# Side-chain swaps in a minibinder against NusG

The target was the bacterial transcription termination/antitermination protein NusG.

Target sequence: MPKKWYAIHTYSGFEDNVKLALEERIVSSGSKKYFGEIIVPKEDVFEKGAKGGKKKVKRKFFPGYIFVKMNVNTDSWHLLKGTPKVTGFVGNQLNPVSVDESEMEKIVAQITEGVKRPKAKIEFSKGDTVKITEGPFSGFNGVIGDIRPDKSKLEVLVSIFGRATPVELDFTQVERN

Starting binder sequence: SISFEEAIRLLARNGPEMAEVWRAMLRMLEEVGAEEGMSEDEKFRRFERLFRRRMEEYLRRNR

Modelled complex:
């Protein structure tokens, strides 16, 4: 039977410890055939404060949860439940419900994007002058015409022979003048 | 045919992969900018036409 993803409740703050303990117990019990990946969902987000100071670094994650790819049977269920700081399966303990693959893809994407591109909240305003520092338009100056903070994108108006030409850029590709 | 706006968007998004189009753009800006007797509007229209054509040629070659 194919392994499926399950959400597991843990004590908050012990997610990494539970992952390590479970991995050790899987090896020592010879139960590796019933288990796959174990994911602790973490991401980091940075914000700048409105008063020009630093805002607290925020982490968006599912506190008190880990995700385990496994076959659920009597042996694997008891191994999981016996792991220190595990409270149980999310939902019905008698008939645990697996997490949809599409939902797991979203969770993994949040973790990956948060790690690769920490979301620094940089204060740009329409009308600000900027210099493009990366890409084919590097070295050009422009004016911010639109901001899409949810996508970390800017529309920068670059003057080419007197014509305002919109160029879409990431926040990281420009510097405020 | 490809619009100027879409050609700009493709270059901005895919710059490293389109290095030859990037270099051609820089050359066109220099060459068109140096033309004597052309208004800024005439220079833009000439640049726009050349750049669109160059991007179209690139896309045709790399199907």
């Amino acid at each position: 039977m194919p392994k499926k993803w399950y959400a597991i409740h843990t004590y908050s703050g012990f997610e990494d410890n539970v992952k390590l303990a479970l991995e050790e117990r899987i090896v020592s019990s010879g139960s590796k055939k019933y288990f796959g990946e174990i994911i602790v969902p973490k991401e980091d987000v940075f914000e700048k404060g409105a008063k020009g100071g630093k805002k607290k670094v925020k982490r968006k994650f599912f506190p008190g949860y880990i995700f385990v790819k496994m076959n659920v049977n009597t042996d694997s269920w008891h191994l999981l439940k016996g792991t220190p700081k595990v409270t149980g399966f999310v939902g019905n303990q008698l008939n645990p419900v697996s997490v949809d693959e599409s939902e797991m893809e979203k969770i993994v994407a949040q973790i990956t994007e948060g790690v690769k591109r920490p979301k620094a909240k940089i204060e740009f305003s329409k009308g600000d002058t900027v210099k493009i520092t990366e890409g084919p338009f590097s070295g050009f100056n422009g004016v911010i015409g639109d901001i899409r903070p949810d996508k970390s994108k800017l529309e920068v108006l670059v003057s080419i022979f007197g014509r305002a030409t919109p160029v879409e850029l990431d926040f990281t590709q420009v510097e405020r003048n | 045919s490809i619009s100027f706006e879409e050609a700009i968007r493709l270059l901005a998004r895919n710059g490293p992969e389109m290095a030859e189009v990037w270099r051609a753009m820089l050359r066109m800006l220099e060459e068109v900018g140096a033309e004597e007797g052309m208004s800024e509007d005439e220079k833009f229209r000439r640049f726009e036409r050349l750049f669109r054509r160059r991007m179209e040629e690139y896309l045709r070659r790399n199907r």

Every structure, gain, loss and tie described here was computed rather than measured.

## p.Leu11Tyr + p.Ala12Asp + p.Leu26Gln

In the starting binder, the first template, Leu11 lay against NusG Pro136 and Ala12 against NusG Phe137, while Leu26 had no stable partner. Predicted affinity fell sharply. The variant could not be placed reliably, perhaps because aspartate brought a charge against an aromatic ring, though any of the swaps could have contributed.

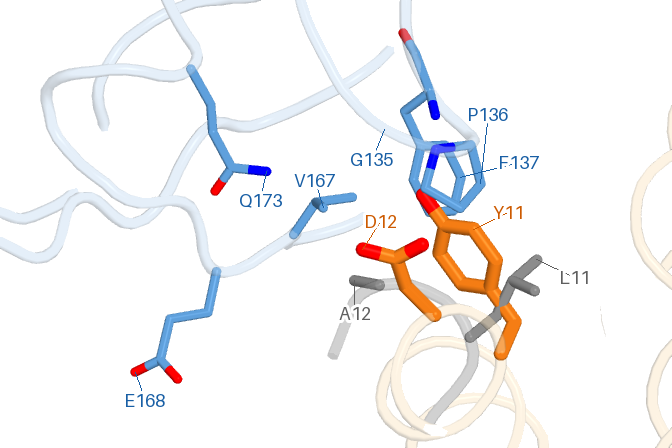
The swaps p.Leu11Tyr + p.Ala12Asp are overlaid on the template pose near NusG Pro136 and Phe137, with old side chains gray, new ones orange and target residues blue. In every panel, a dashed line is a polar contact in that particular model; the text follows the consensus of the predictions, so the two can differ.

## p.Ile8Arg + p.Leu29Tyr + p.Phe44Met

Binder Ile8 touched NusG Phe137 and Thr165, Leu29 touched NusG Phe140 and Phe161, and Phe44 touched NusG Ile160 and Arg163. This variant ranked far worse, with no dependable binding mode. Changing charge and shape across so much hydrophobic surface probably spoiled the fit.

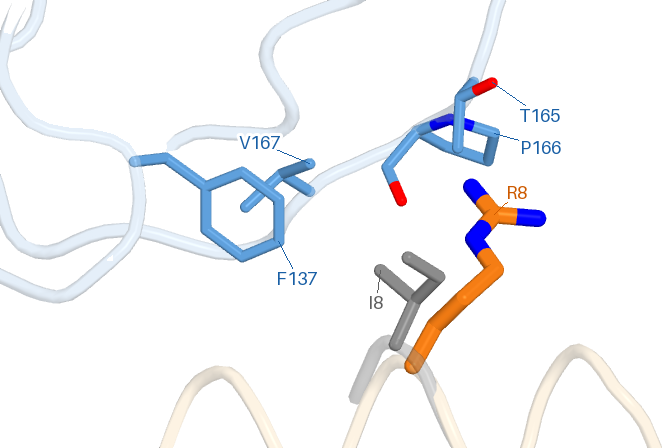
The swap p.Ile8Arg is overlaid on the template pose near NusG Phe137 and Thr165.

## p.Phe4Tyr

Phe4, in the binder's first helix, rested on NusG Thr165. Predicted affinity rose, and the variant became the template. Tyrosine kept the packing and added a hydrogen bond to that threonine, so its hydroxyl likely explained the gain.

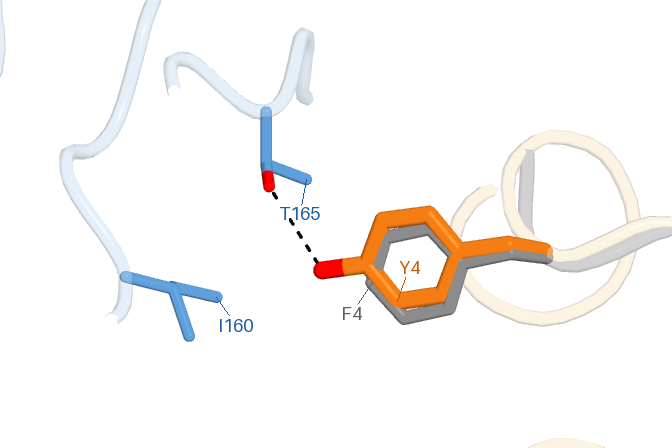
The swap p.Phe4Tyr appears beside NusG Ile160 and Thr165, with the old binder overlaid on the new pose.

## p.Glu5Tyr + p.Leu26Arg + p.Tyr58Trp

Binder Glu5 and Tyr58 lacked stable target contacts, and Leu26 only grazed NusG Pro136. The prediction was essentially unchanged, so the template stayed. Tyr5 reached NusG Pro166 and Arg26 hydrogen-bonded to the backbone of NusG Pro136 and Ser138, but binder Phe44 lost NusG Ile160. Gains and losses may have cancelled.

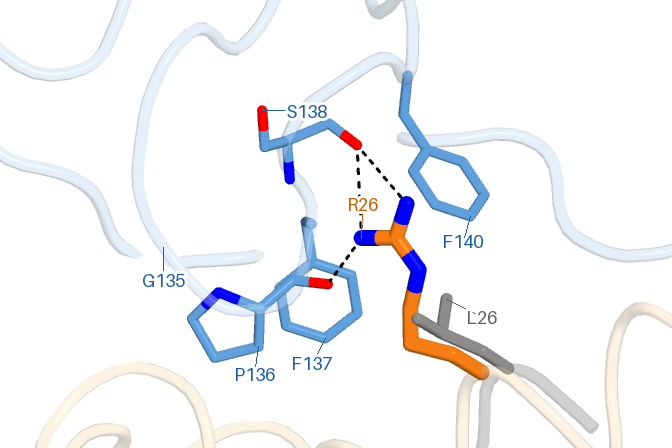
The swap p.Leu26Arg appears beside NusG Pro136 and Ser138.

## p.Leu11Ile + p.Gly15Phe + p.Trp22Phe

Binder Leu11, Gly15 and Trp22 all met NusG Pro136, the glycine only faintly. Trp22 also hydrogen-bonded to that proline's backbone and covered NusG Gly135. The calculation strongly disfavored the variant and found no convincing placement. Phenylalanine cannot donate tryptophan's hydrogen bond, and a ring replacing glycine may have crowded the target loop.

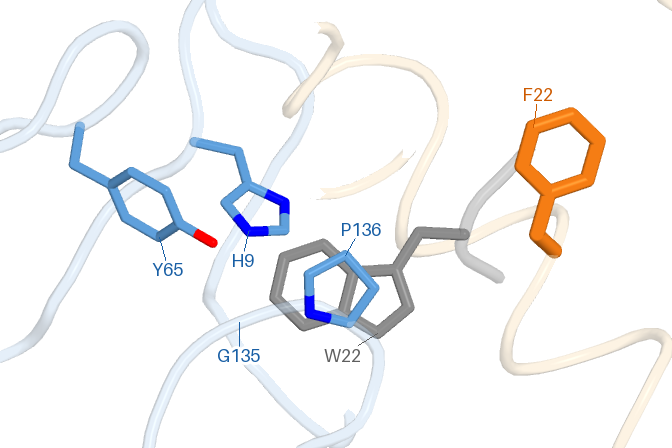
The swap p.Trp22Phe is overlaid on the template pose near NusG Gly135 and Pro136.

## p.Val32Ala + p.Glu40Val

Val32 and Glu40, from the binder's second and third helices, both pressed on NusG Phe161. The variant came out far behind in the prediction, its position unresolved. Two shorter side chains plausibly left that ring poorly enclosed.

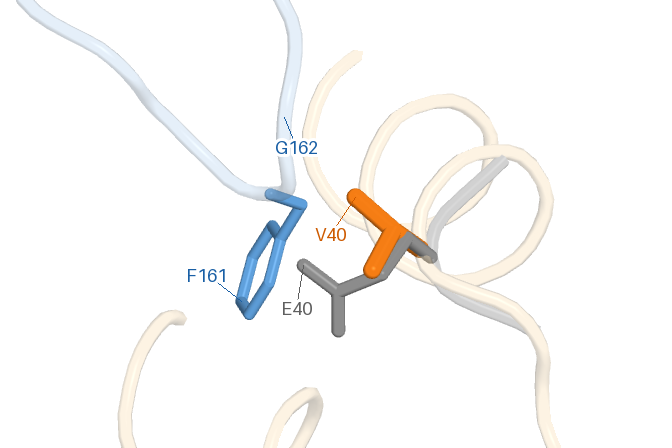
The swap p.Glu40Val is overlaid on the template pose near NusG Phe161 and Gly162.

## p.Glu5Tyr

Binder Glu5, which had no lasting partner, was now replaced alone. Predicted affinity held about level, and the swap was not kept. Tyr5 again lay on NusG Pro166, a contact that apparently added little by itself.

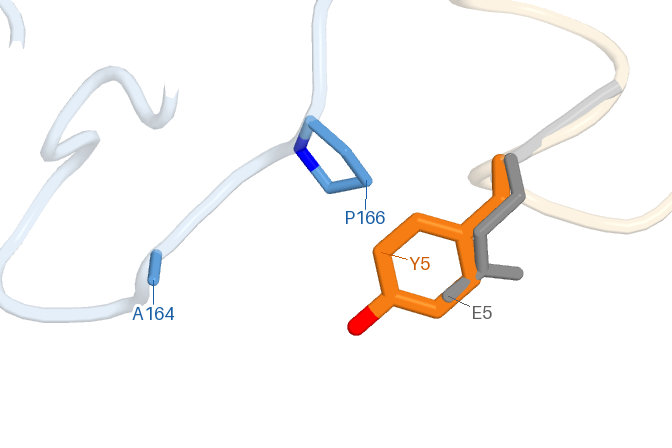
The swap p.Glu5Tyr appears beside NusG Ala164 and Pro166.

## p.Leu29Val

Leu29, in the binder's second helix, spanned NusG Phe140 and Phe161. Predicted affinity decreased. Valine reached only Phe140. Elsewhere, binder Tyr4 lost its hold on NusG Thr165, which binder Glu5 now touched, and binder Arg13 lost a salt bridge to NusG Glu168. Leucine's extra length seemed to help seat the whole interface.

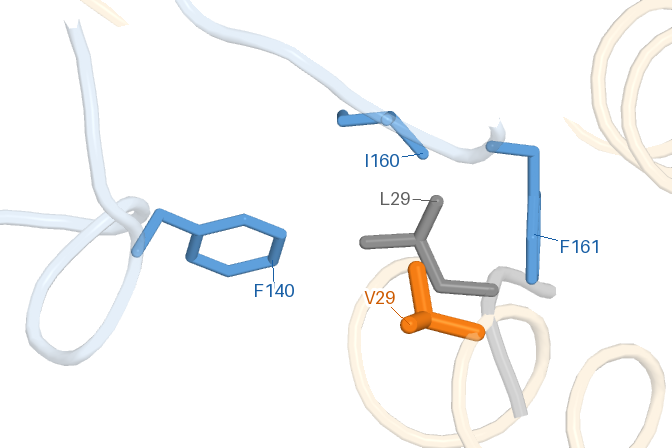
The swap p.Leu29Val appears beside NusG Phe140, Ile160 and Phe161.

## p.Leu26Phe + p.Glu40Met + p.Asp41Glu

Binder Leu26 brushed NusG Pro136, Glu40 leaned on NusG Phe161, and Asp41 formed a salt bridge with NusG Arg163. The variant ranked worse. Met40 preserved the packing, but Phe26 only skimmed the target and Glu41 lost the bridge. Which change caused the decline was unclear.

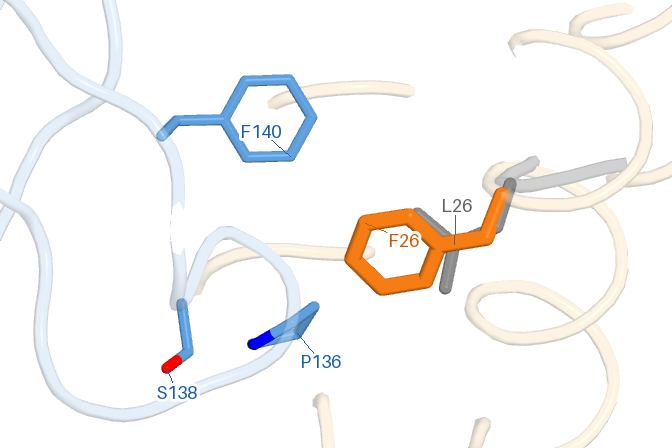
The swap p.Leu26Phe appears beside NusG Pro136, Ser138 and Phe140.

## p.Glu5Tyr + p.Pro16Lys + p.Leu26Arg

Binder Glu5 and Pro16 had no regular partners, and Leu26 lightly met NusG Pro136. The calculation favored this variant, making it the template. Tyr5 covered NusG Pro166, and Arg26 bonded to the backbone of NusG Pro136 and Ser138. Binder Trp22 lost its hydrogen bond, and Phe44 its contact with NusG Ile160.

Lys16 made no stable contact, yet the other two swaps had only tied when combined with p.Tyr58Trp. Removing a proline may have helped the first helix, but this was never tested alone.

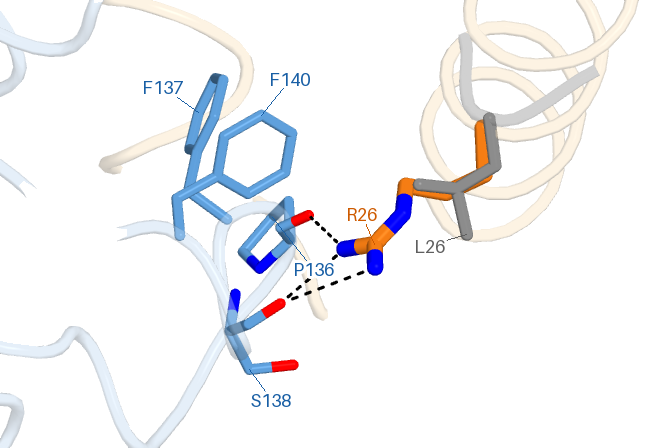
The swap p.Leu26Arg appears beside NusG Pro136, Phe137 and Ser138.

## p.Tyr58Trp

Tyr58, in the binder's third helix, made no sustained contact with NusG. The variant tied in the prediction and was not retained. Tryptophan found no partner either, which likely explained the indifference.

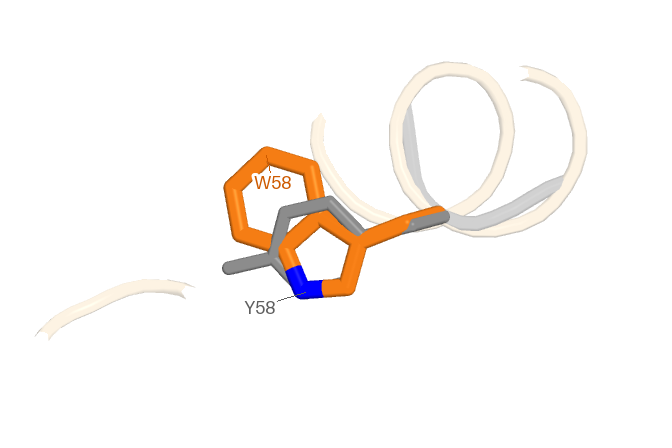
The swap p.Tyr58Trp appears with no target residue near enough to draw.

## p.Val32Ile + p.Asp41Glu

Binder Val32 touched NusG Phe161, and Asp41 paired with NusG Arg163. Predicted affinity increased, and both swaps entered the template. Ile32 stayed on the ring, while Glu41 gave up the salt bridge. Isoleucine's extra carbon may have improved the packing, although neither swap was isolated.

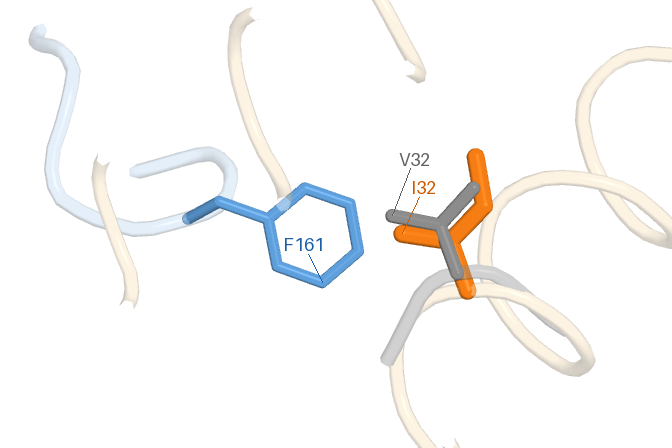
The swap p.Val32Ile appears beside NusG Phe161.

## p.Phe44Gln

Phe44, in the binder's third helix, lay along NusG Arg163. Predicted affinity fell steeply. Yet Gln44 touched NusG Phe161 and Arg163, and that arginine gained packing from binder Tyr4 and Tyr5 and a salt bridge from binder Glu48. These added contacts did not explain the loss; perhaps a polar amide could not replace the ring's broad hydrophobic face.

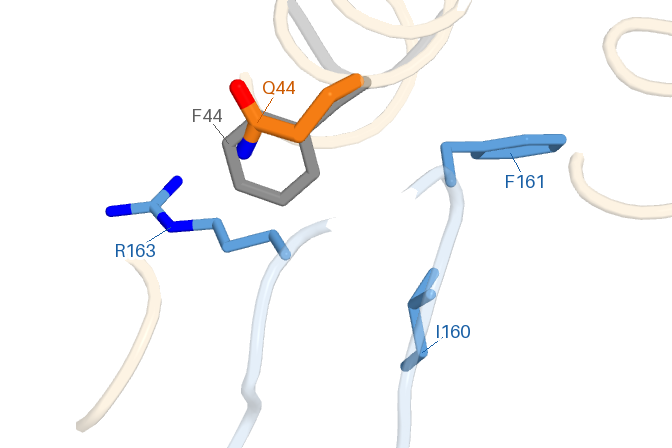
The swap p.Phe44Gln appears beside NusG Ile160, Phe161 and Arg163.

## p.Met25Lys + p.Arg26Leu + p.Phe44Arg

Binder Met25 covered NusG Pro136 and Phe137, Arg26 hydrogen-bonded to NusG Pro136 and Ser138, and Phe44 met NusG Arg163. The variant ranked far worse, and no trustworthy complex emerged. Possible causes included a buried lysine, lost hydrogen bonds and repulsion between arginines.

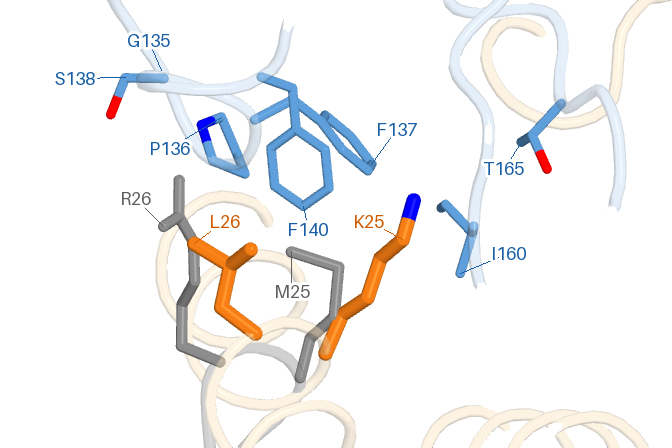
The swaps p.Met25Lys + p.Arg26Leu are overlaid on the template pose near NusG Pro136, Phe137 and Ser138.

## p.Gly33Trp

Gly33, in the binder's second helix, scarcely reached NusG Phe161. The swap came out behind in the prediction. Tryptophan did pack against that ring, so the contacts offered no explanation, though its bulk may have strained neighboring side chains.

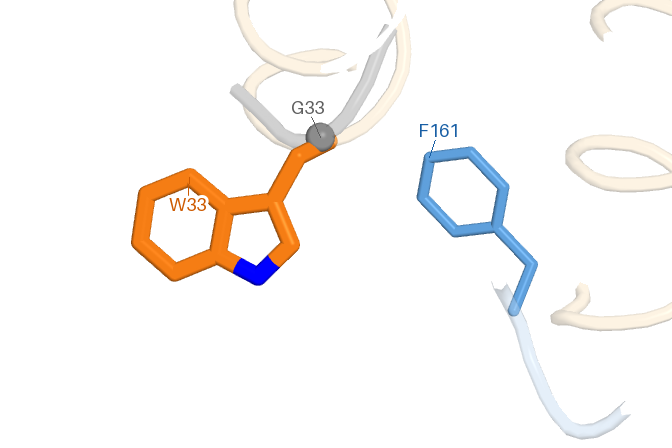
The swap p.Gly33Trp appears beside NusG Phe161.

## p.Leu11His + p.Arg13Trp + p.Ile32Thr

Binder Leu11 sat on NusG Pro136, Arg13 paired with NusG Glu168, and Ile32 sat on NusG Phe161. Predicted affinity decreased greatly, and the binder's placement became uncertain. Making two hydrophobic contacts more polar while removing a salt bridge probably weakened several anchors at once.

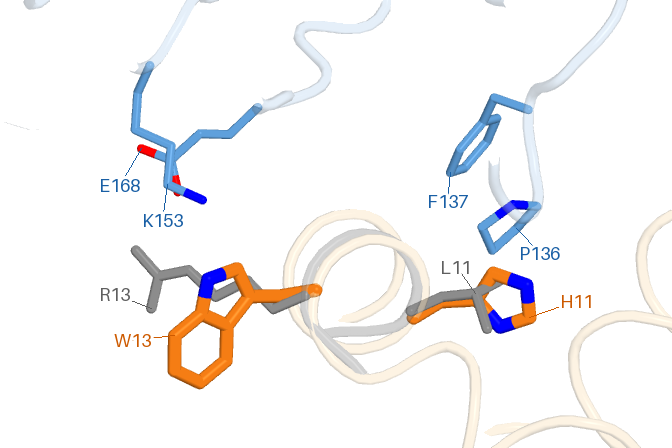
The swaps p.Leu11His + p.Arg13Trp are overlaid on the template pose near NusG Pro136 and Glu168.

## p.Phe44Val + p.Phe47Trp

Binder Phe44 contacted NusG Arg163, and Phe47 contacted NusG Ile160 and Phe161. The pair was heavily disfavored by the calculation. Both replacements kept those partners, Val44 added NusG Phe161, and binder Glu48 formed a salt bridge with NusG Arg163. Side-chain shape presumably mattered in ways the contacts did not reveal.

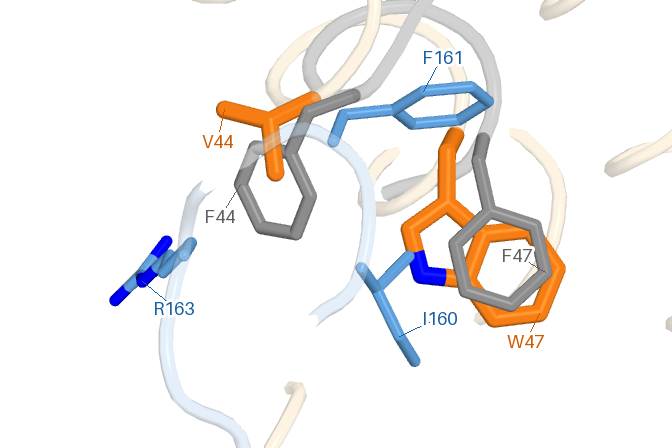
The swaps p.Phe44Val + p.Phe47Trp appear beside NusG Ile160, Phe161 and Arg163.

## p.Met25Arg + p.Phe44Trp + p.Phe47Ser

Binder Met25 rested on NusG Pro136 and Phe137, while Phe44 and Phe47 together covered NusG Ile160, Phe161 and Arg163. The variant ranked far worse and could not be positioned with certainty. Arginine likely put charge into a hydrophobic patch, while serine may have left a cavity that the larger Trp44 could not fill.

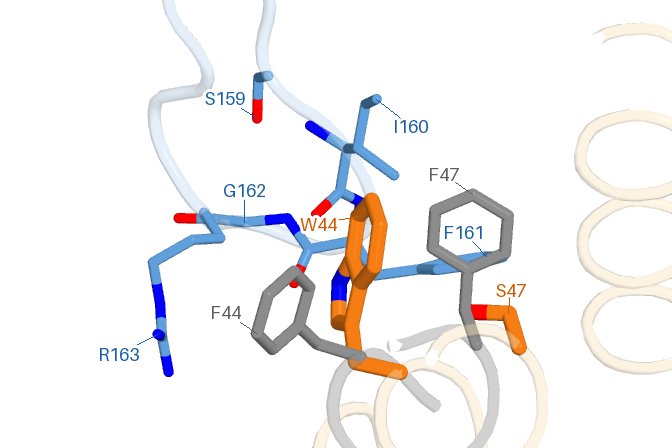
The swaps p.Phe44Trp + p.Phe47Ser are overlaid on the template pose near NusG Ile160, Phe161 and Arg163.

## p.Tyr5Pro + p.Arg26Leu

Binder Tyr5 lay on NusG Pro166, and Arg26 bonded to NusG Pro136 and Ser138. Predicted affinity fell. Pro5 had no stable partner and Leu26 merely grazed NusG Pro136, although binder Trp22 regained its hydrogen bond there. Lost contacts, or proline's poor fit in a helix, could have been responsible.

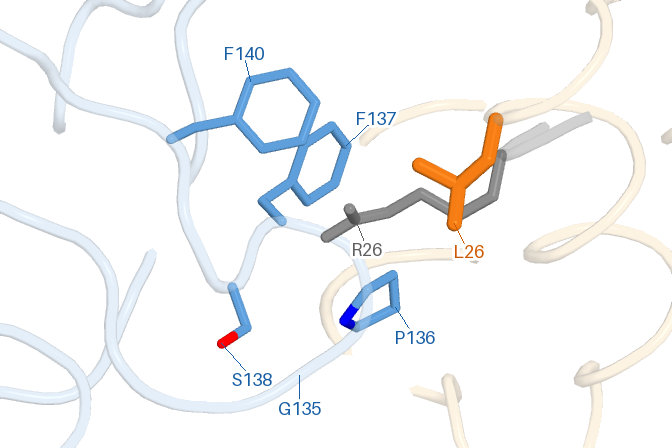
The swap p.Arg26Leu appears beside NusG Pro136 and Ser138.

## What NusG wants from a binder

The best design carried p.Phe4Tyr + p.Glu5Tyr + p.Pro16Lys + p.Leu26Arg + p.Val32Ile + p.Asp41Glu. It ranked far better than the start, with a confidently predicted interface.

Final sequence: SISYYEAIRLLARNGKEMAEVWRAMRRMLEEIGAEEGMSEEEKFRRFERLFRRRMEEYLRRNR

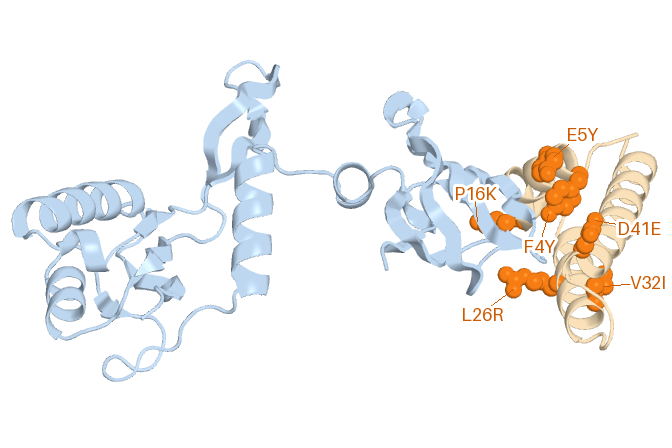
The whole complex shows NusG in pale blue and the binder in pale orange, with side chains that differ from the start as orange spheres.

The predictions favored hydrophobic cover over two patches. Binder Ile8, Leu11, Ala12, Trp22 and Met25 surrounded NusG Pro136 and Phe137, while binder Leu29, Ile32, Phe44 and Phe47 met NusG Ile160, Phe161 and Arg163, helped by binder Glu40 and Lys43. Single swaps supported leucine over valine at position 29, phenylalanine over glutamine at 44, and glycine over tryptophan at 33.

Around these patches, the favored design used polar partners: Tyr4 for NusG Thr165, Arg13 for NusG Glu168, and Arg26 for NusG Ser138 and the nearby backbone. Of these, only Tyr4 was tested alone. The salt bridge at binder position 41 appeared dispensable.

The calculations argued against putting charged or polar residues in place of the hydrophobic anchors, shortening the side chains around NusG Phe161, and assuming that an extra contact meant a better design.